Side-chain swaps in a minibinder against a Fusarium TACO1/YebC-like protein

A loop phenylalanine, with both helix 1 and helix 3 of the binder resting against it, was the most distinctive residue of this site. It belonged to the target, a TACO1/YebC-like second and third domain-containing protein from Fusarium. None of the binders described here was made or assayed, so all structures and effects on binding are predictions.

Target sequence: MSLEVLMPPDIAMVIDAETDNKTRTLHDLRLVVKKAGGVVGSTTFYFTRRGRAVFKAKECGPSLSDVLDEAIEHEGLEDVEELPEGDFLAWTQPNTLTAITEALSKKFELEILDADIVWAPNEDTKVSIDTTEQADALDMLFNGLKEYPEVRAIYANVRQGAVGDEEWDKVERNLDV

Starting minibinder, 75 residues: SAKRERYIATMREFQAMLFGITRTFEERGLSLDELAALRRQLKERAAQHDEELAEQLYAMIDVFFDQLAEEVRAR

Predicted starting complex, target first:
Amino acid sequence: MSLEVLMPPDIAMVIDAETDNKTRTLHDLRLVVKKAGGVVGSTTFYFTRRGRAVFKAKECGPSLSDVLDEAIEHEGLEDVEELPEGDFLAWTQPNTLTAITEALSKKFELEILDADIVWAPNEDTKVSIDTTEQADALDMLFNGLKEYPEVRAIYANVRQGAVGDEEWDKVERNLDV
Amino acid sequence: SAKRERYIATMREFQAMLFGITRTFEERGLSLDELAALRRQLKERAAQHDEELAEQLYAMIDVFFDQLAEEVRAR
């Protein structure tokens, strides 16, 4: 299940939870959001659903070029990136995630570290977090939400602005894209 | 694009109105009749925009007011 939230002034969030009691979980999470000054509202304008898969790099494995050359032959592939540690990140349309993930894993004998459909924040609506006050408010909200073990992911349309790296790290560590 | 920038600005304008309504609700409450009137007013304002934008505004407005109405009924 997903809870969609708008936060003053321009922040949007999606909270994914896995629960066998949706009514109770929605009630509990909405209270946390309300205490933080948020409101329930549609966030469709601020996010794009995308498939996201992560593959573990291996010794004597394929290069980024090798993976990309194969991946682009599959309908629905959007991009392949190399992560700082050498792992591969593939972006797909949601409906092609499974097929592409399996094809790449099989072709290159790569371990799948993660494969999920995510709410990727649109770049043109991201809000810069410029003050410690803003970062602390988000940190408090995200920690409150994460106290519920049902919460699987939090997506938000934010980026580091003028706020320092330490304060930004508190916010970013709770976000899933 | 200029169209996309107008859409972003309009979405933010409506969000600000919803936040204002939330503050009023928290300060003095709002009846179901008052909520229905506000919903209609905002949807009429949203209807003045392109169909694509208006549909996104309707979704934001309806989700917001459905939640507030639920809170009023639960009291």

At the start, binder residues Arg4, Tyr7, Ile8, Met11 and Gln56 gathered around that phenylalanine, Phe45. The binder's Phe19 lay on a nonpolar patch formed by target Leu6, Met7, Pro8, Pro9 and Val39. Salt bridges joined binder Arg4, Arg12 and Glu70 to target Asp124, Asp10 and Arg30, respectively. Each trial was built on and compared with the best design so far, called the parent.

Trial 1 put tyrosine in place of Arg4 and arginine in place of Gln67, and predicted binding was greatly reduced. In the parent, Arg4 on helix 1 had leaned on target Phe45 while pairing with Asp124, and Gln67 on helix 3 had hydrogen-bonded to target Arg30. The variant could not be placed reliably, so its contacts were unknown. Removing a salt bridge and bringing a positive charge near Arg30 were both plausible costs.

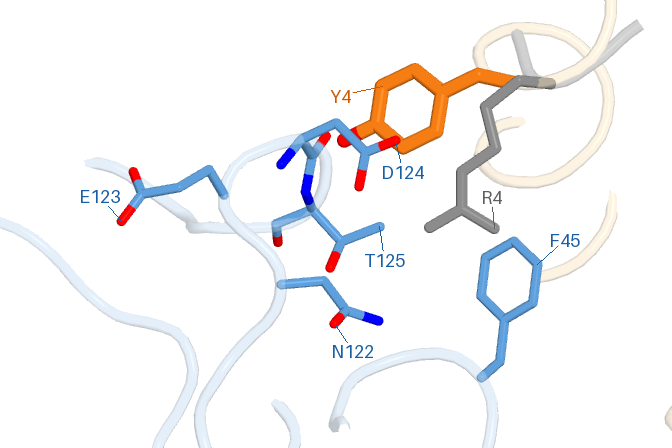
Tyrosine (orange) in place of Arg4 (gray), laid onto the parent's pose, with target residues including Phe45 and Asp124 in blue. Each close-up shows one of several predicted models, with close polar atoms joined by dashes; some don't hold up in repeat predictions, and the text doesn't count them.

Trial 2 combined methionine in place of Phe19, leucine in place of Ala59 and leucine in place of Phe64. The set was predicted to be strongly deleterious. Met19 covered most of the old patch but no longer reached target Pro9. On helix 3, Leu59 settled against target Ser42 and Leu64 stayed on Val39. Binder Gln15 traded its packing against target Tyr46 for hydrogen bonds to the target backbone. The lost aromatic surface may have outweighed these gains, though no single swap could be blamed.

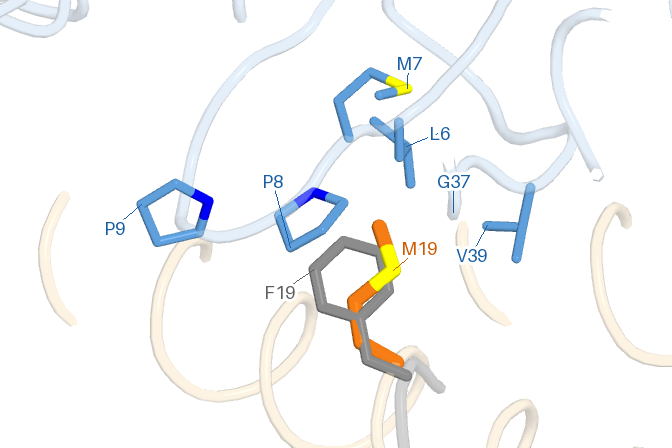
Methionine in place of Phe19, with target Leu6, Met7, Pro8, Pro9 and Val39.

In trial 3, histidine in place of Gln56 improved predicted binding. Both side chains lay against target Phe45 from helix 3, and binder Met11 now also reached target Tyr46. A flat imidazole ring probably suited its aromatic neighbor better than a flexible amide had. The His56 variant became the parent.

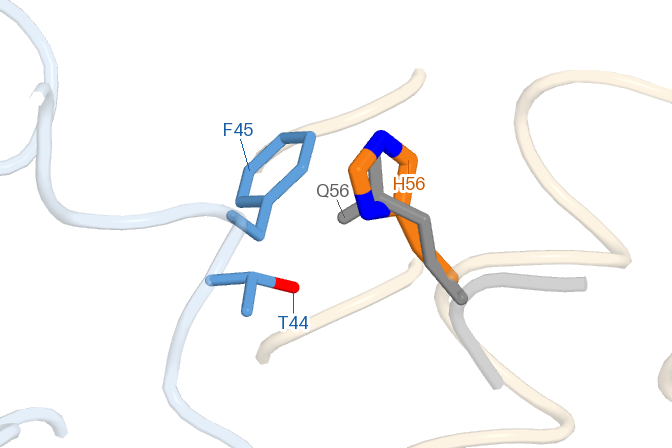
Histidine in place of Gln56, beside target Thr44 and Phe45.

Trial 4 introduced histidine in place of Arg4, tryptophan in place of Thr22 and tyrosine in place of Ala59. By the model, this variant was far less likely to bind. Thr22 had rested on target Val39 and Ala59 had only grazed Ser42, but no dependable pose showed where the larger rings went. They may have crowded the interface, and a mostly uncharged histidine would have been a poor substitute in the salt bridge to target Asp124.

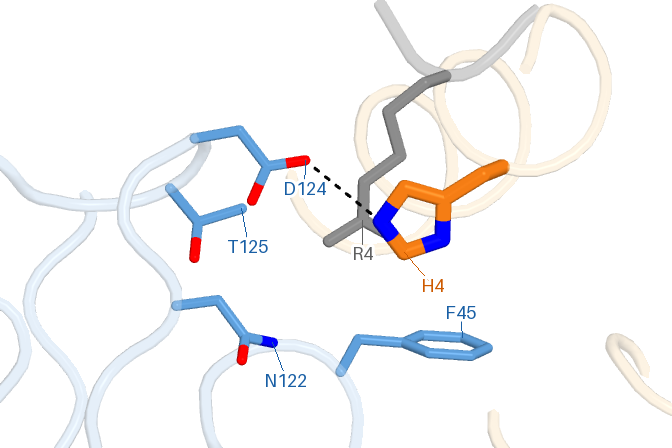
Histidine in place of Arg4, with target Phe45, Asn122, Asp124 and Thr125.

With glutamate in place of Arg4, tyrosine in place of Phe19 and aspartate in place of Glu71, trial 5 sharply reduced predicted binding. Glu4 set a negative charge beside target Asp124, presumably turning attraction into repulsion. Tyr19 kept the phenylalanine's contacts and added a hydrogen bond to the backbone of target Met7. Asp71 formed a salt bridge with target Arg30, while binder Gln67 lost its hydrogen bond to that residue. The charge reversal was the likeliest cause, although it was not isolated.

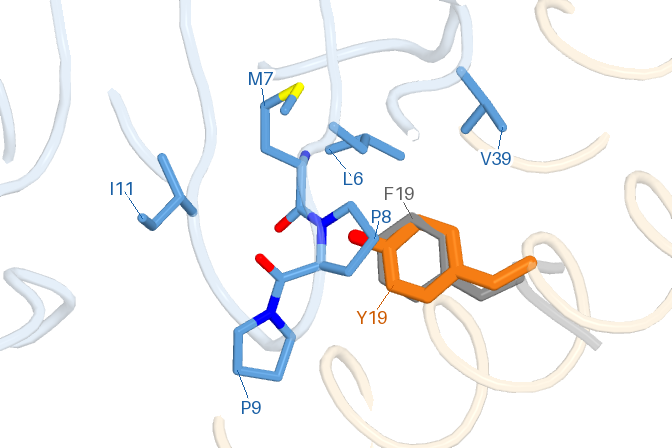
Tyrosine in place of Phe19, among target Leu6, Met7, Pro8, Pro9 and Val39.

Trial 6 put isoleucine in place of Leu57, alanine in place of Val63 and glutamine in place of Glu70, all on helix 3. Together they were predicted to be beneficial. Position 57 had no lasting target contact before or after, and Gln70 gave up what had become only a marginal touch on target Arg30. Val63 had covered target Val40 and Gly41, whereas Ala63 sat over Gly41 and Ser42. Binder His56 gained packing against target Thr44 and a hydrogen bond to the Phe45 backbone, suggesting that a smaller side chain at 63 let the helix settle along this loop. All three swaps were carried forward.

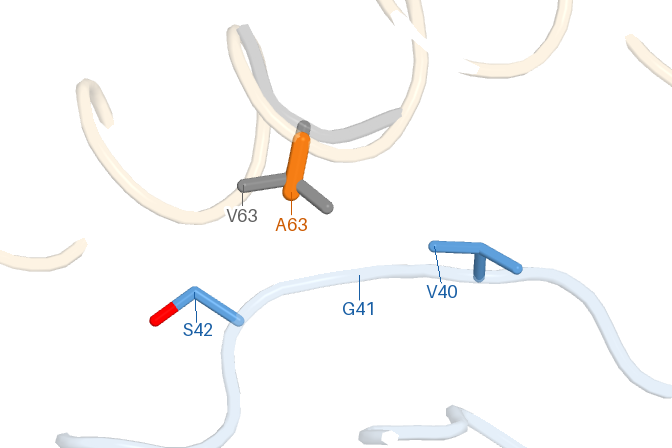
Alanine in place of Val63, against target Val40, Gly41 and Ser42.

Proline in place of Glu51, in trial 7, left predicted binding essentially unchanged. Neither residue engaged the target, although binder Ala63 slipped off target Ser42. Proline often disrupts helices, but it appeared to be tolerated at this point in helix 3. The parent was kept.

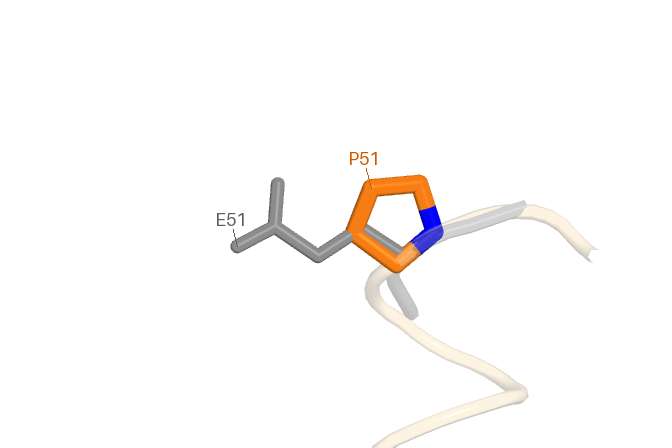
Proline in place of Glu51, with no target residue near enough to draw.

Trial 8 tested valine in place of Ile8, a swap predicted to be neutral. Isoleucine had reached from helix 1 to target Phe45, Asp124 and Thr125, and the shorter valine retained only Phe45. This suggested that contact with the aromatic ring was the useful part of the position. Ile8 stayed in the parent.

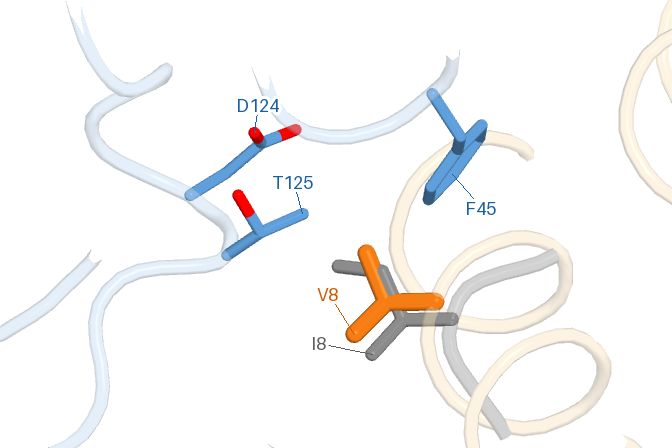
Valine in place of Ile8, with target Phe45, Asp124 and Thr125.

Trial 9 paired glutamine in place of Ile8 with tyrosine in place of Phe19, and predicted binding fell steeply. Gln8 hydrogen-bonded to target Asp124 instead of lying on Phe45, and Tyr19 held only Leu6 of the target's nonpolar patch. The whole binder shifted, with its Arg4 and Tyr7 leaving Phae45 and its Arg12 and Gln15 moving in. Adding polar groups at two largely nonpolar contacts may have unseated helix 1. Tyr19 had fitted the patch in trial 5, so it did not necessarily cause the shift by itself.

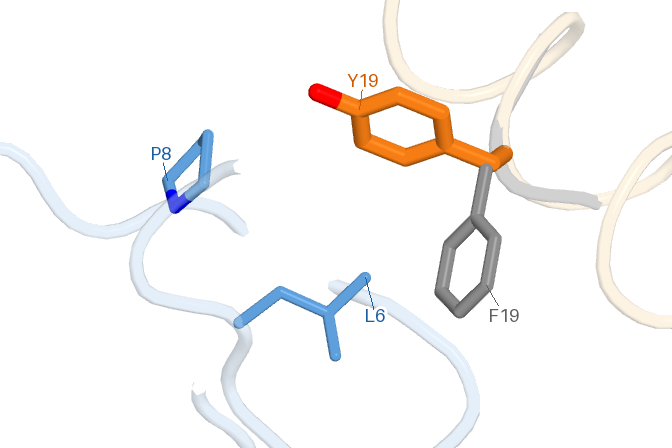
Tyrosine in place of Phe19 near target Leu6 and Pro8, with the parent laid onto the new pose.

In trial 10, valine in place of Gln67 made the design about as likely to bind as the parent, by the model. Valine remained against target Val40 but gave up both the packing and the hydrogen bond with Arg30. That bond therefore seemed dispensable. The swap was not adopted.

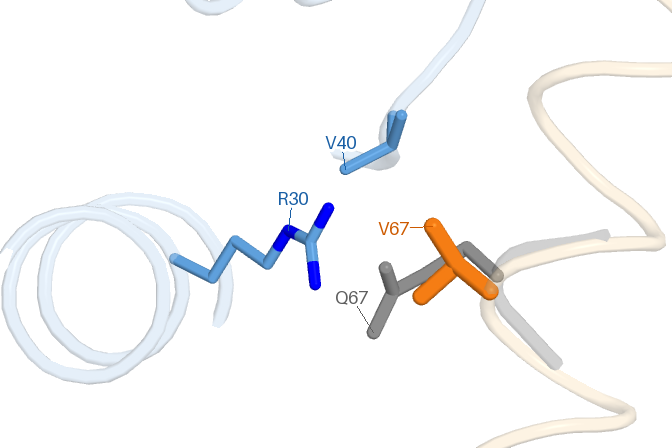
Valine in place of Gln67, with target Arg30 and Val40.

Trial 11 examined leucine in place of Phe64 alone, and it was predicted to be deleterious. The phenylalanine had pressed on target Val39, while leucine merely brushed Val39 and Val40. Binder Ala63 also lost target Ser42, though Gln15 gained a hydrogen bond to the backbone of target Pro9. Leucine was probably too small to fill the space between helix 3 and the target.

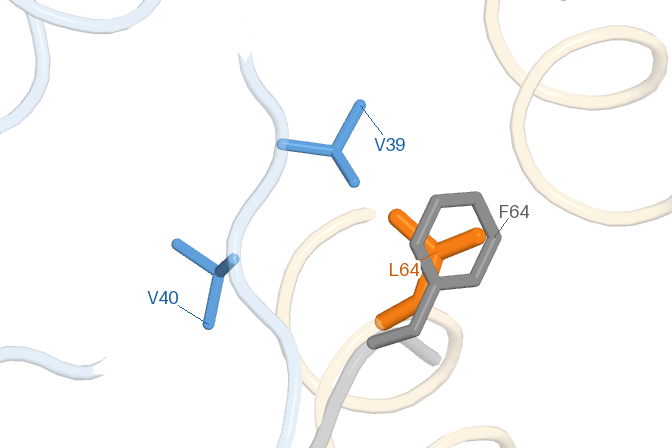
Leucine in place of Phe64, near target Val39 and Val40.

Trial 12 used methionine in place of both Gln15 and Gln67, which greatly reduced predicted binding. Gln15 on helix 1 had touched target Leu6 and hydrogen-bonded to Tyr46, whereas Met15 lay on Leu6 and Asp10, away from Tyr46. Met67 stayed against target Arg30 and Val40 without a hydrogen bond. Elsewhere, binder Ile8 lost target Asp124, Phe19 lost target Pro9, and His56 lost a hydrogen bond to target Thr44. The penalty may have reflected this widespread loosening.

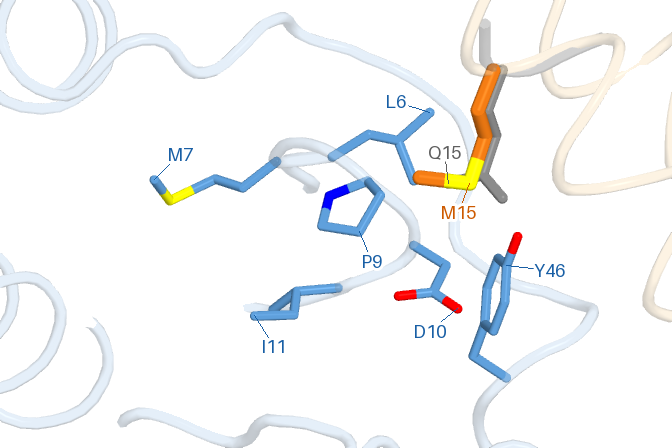
Methionine in place of Gln15, with target Leu6, Asp10 and Tyr46.

Trial 13 changed helix 1, with isoleucine in place of Tyr7, histidine in place of Ile8 and isoleucine in place of Met11. The model rated the variant much less likely to bind. Each new side chain still met target Phase45, and Ile11 kept target Tyr46, though His8 no longer reached Asp124. Binder Arg4 came off Phae45, and His56 lost its hydrogen bond to that residue's backbone. Stiffer, branched side chains may have fitted less well around the ring, but the contacts only partly explained so large a drop.

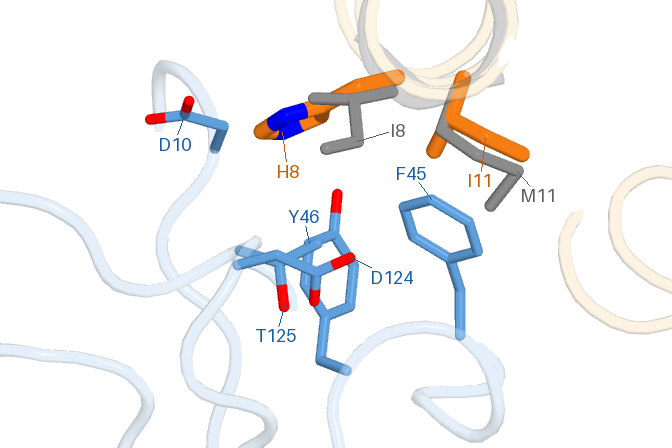
Histidine in place of Ile8 and isoleucine in place of Met11, with target Phe45, Tyr46, Asp124 and Thr125.

Glutamate in place of Leu53 and tyrosine in place of Ala59, in trial 14, were predicted to be strongly deleterious. In the parent, Leu53 on helix 3 lay against target Phe45, but glutamate made no stable contact. Tyr59, despite its size, only skimmed target Ser42 and Thr44. Binder His56 lost its bond to the Phe45 backbone, and Arg4 and Phe19 each lost some packing. New polar links from binder Arg12 and Glu71 to target Thr125 and Lys34, respectively, apparently could not make up for the poorer fit around Phe45.

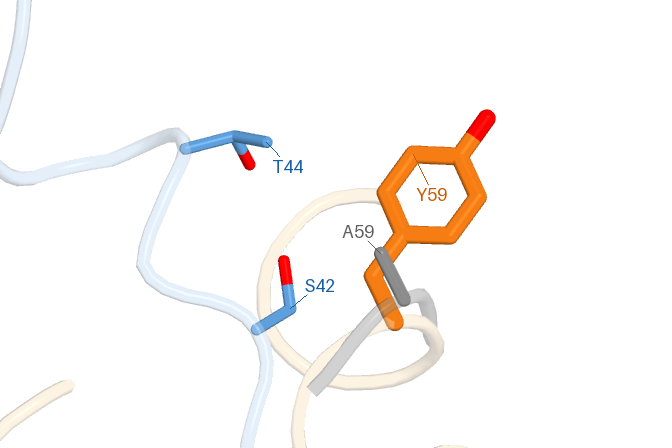
Tyrosine in place of Ala59, beside target Ser42 and Thr44.

Trial 15 put glutamate in place of both Arg4 and Ala59, and predicted binding was reduced. Glu4 again faced the like charge of target Asp124, without the arginine's salt bridge or its contact with Phae45. Glu59 gained a hydrogen bond to target Thr44, but binder His56 lost its bond to the Phe45 backbone and Gln15 its packing against target Tyr46. As in trial 5, repulsion at position 4 was a reasonable explanation.

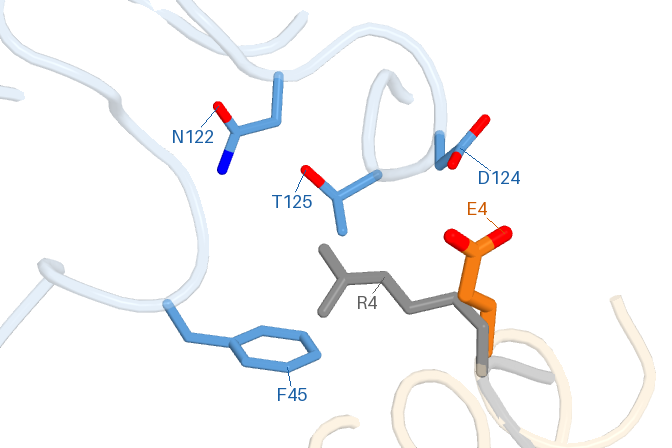
Glutamate in place of Arg4, with target Phe45, Asn122, Asp124 and Thr125.

In trial 16, serine in place of Phe19 and tyrosine in place of Gln67 made binding far less likely, by the model. No trustworthy pose emerged, so only the old contacts offered a guide. A small polar serine could hardly have covered the target's Leu6 to Pro9 stretch and Val39 as the phenyl ring had. A bulky tyrosine near target Arg30 and Val40 may also have contributed.

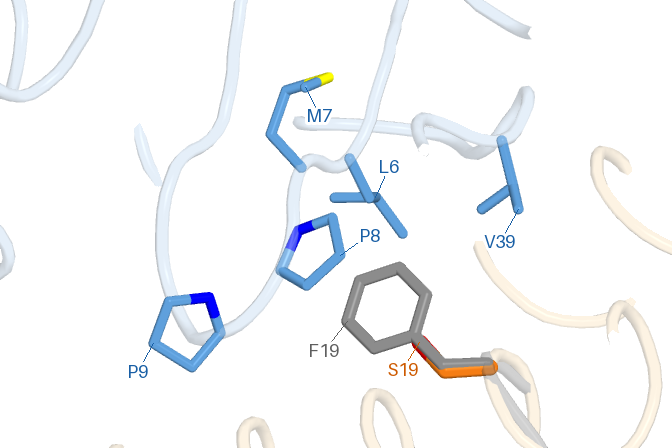
Serine in place of Phe19, laid onto the parent's pose, with target Leu6, Met7, Pro8, Pro9 and Val39.

Trial 17 brought aspartate in place of Tyr7 and asparagine in place of Thr22, and predicted binding was improved. Asp7 touched target Phe45 as the tyrosine had, and Asn22 took over the threonine's contact with target Val39. These unchanged contacts did not explain the gain, although position 7 evidently did not need an aromatic ring. Both helix 1 swaps passed into the parent.

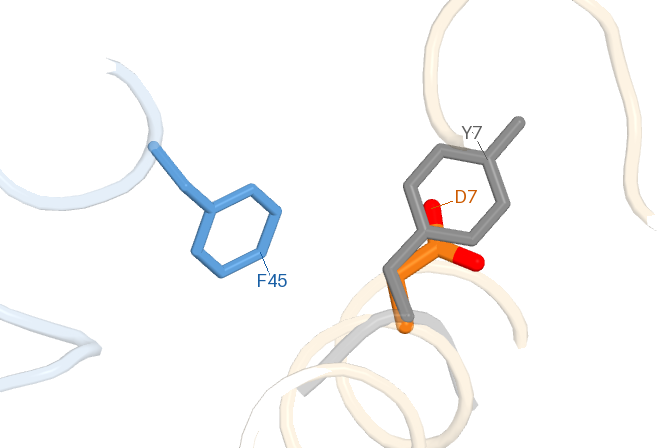
Aspartate in place of Tyr7, next to target Phe45.

Trial 18 combined methionine in place of Gln15, glutamate in place of His56 and aspartate in place of Gln67. The net effect was predicted to be neutral, and the parent was retained. Met15 lacked the hydrogen bond to target Tyr46 but, unlike in trial 12, remained packed against that residue. Glu56 preserved the histidine's hydrogen bonds to target Thr44 and the Phe45 backbone. Asp67 exchanged a hydrogen bond for salt bridges with target Arg30 and Lys34. Binder Met60 also reached target Tyr46 and Glu71 paired with Arg30, while binder Leu53 left Phe45. Gains and losses may have roughly cancelled.

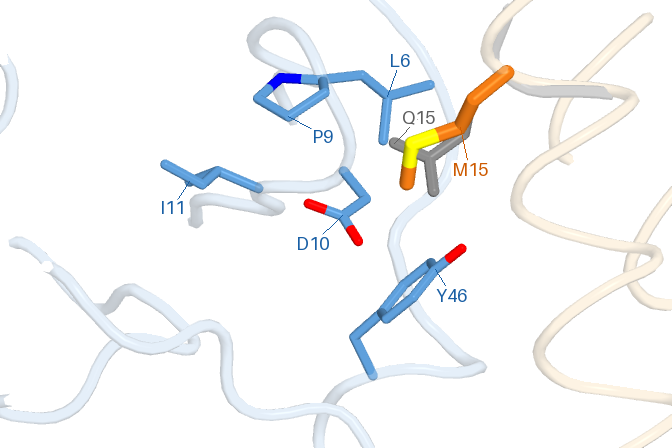
Methionine in place of Gln15, with target Leu6, Pro9, Asp10, Ile11 and Tyr46.

The best design overall was the trial 17 variant, which had a confidently modelled interface and much better predicted binding than the start. It carried Asp7, Asn22, His56, Ile57, Ala63 and Gln70.

Final sequence: SAKRERDIATMREFQAMLFGINRTFEERGLSLDELAALRRQLKERAAQHDEELAEHIYAMIDAFFDQLAQEVRAR

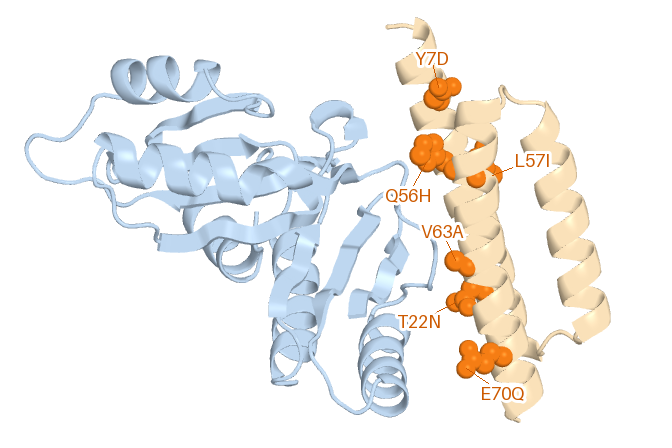
The final complex, with the target pale blue, the binder pale orange and side chains that differ from the start as orange spheres.

Taken together, the predictions favored a binder that covered two nonpolar areas of the target. Around target Phe45 and Tyr46, they favored hydrophobic side chains at binder positions 8, 11 and 53, with either isoleucine or valine serving at 8. Position 56 did best when it lay against Phe45 and hydrogen-bonded to the target loop, as histidine did and as glutamate could alongside other swaps. Over the target's Leu6 to Pro9 stretch and Val39, the preference was for phenylalanine at binder positions 19 and 64, although only 64 was varied alone.

Around those areas, the model favored arginine at binder position 4 opposite target Asp124, a side chain at 15 that stayed against target Tyr46, and small residues at 59 and 63 along the target's Gly41 to Thr44 loop. Binder positions 7 and 22 accepted small polar residues, and 67 tolerated valine or, in combination, aspartate. The changes to avoid, mostly inferred from combined swaps, were shrinking either phenylalanine, adding polarity at 8, 19 or 53, and placing a like charge beside target Asp124 or Arg30. Extra hydrogen bonds and salt bridges did not generally rescue predicted binding once the nonpolar packing was disturbed.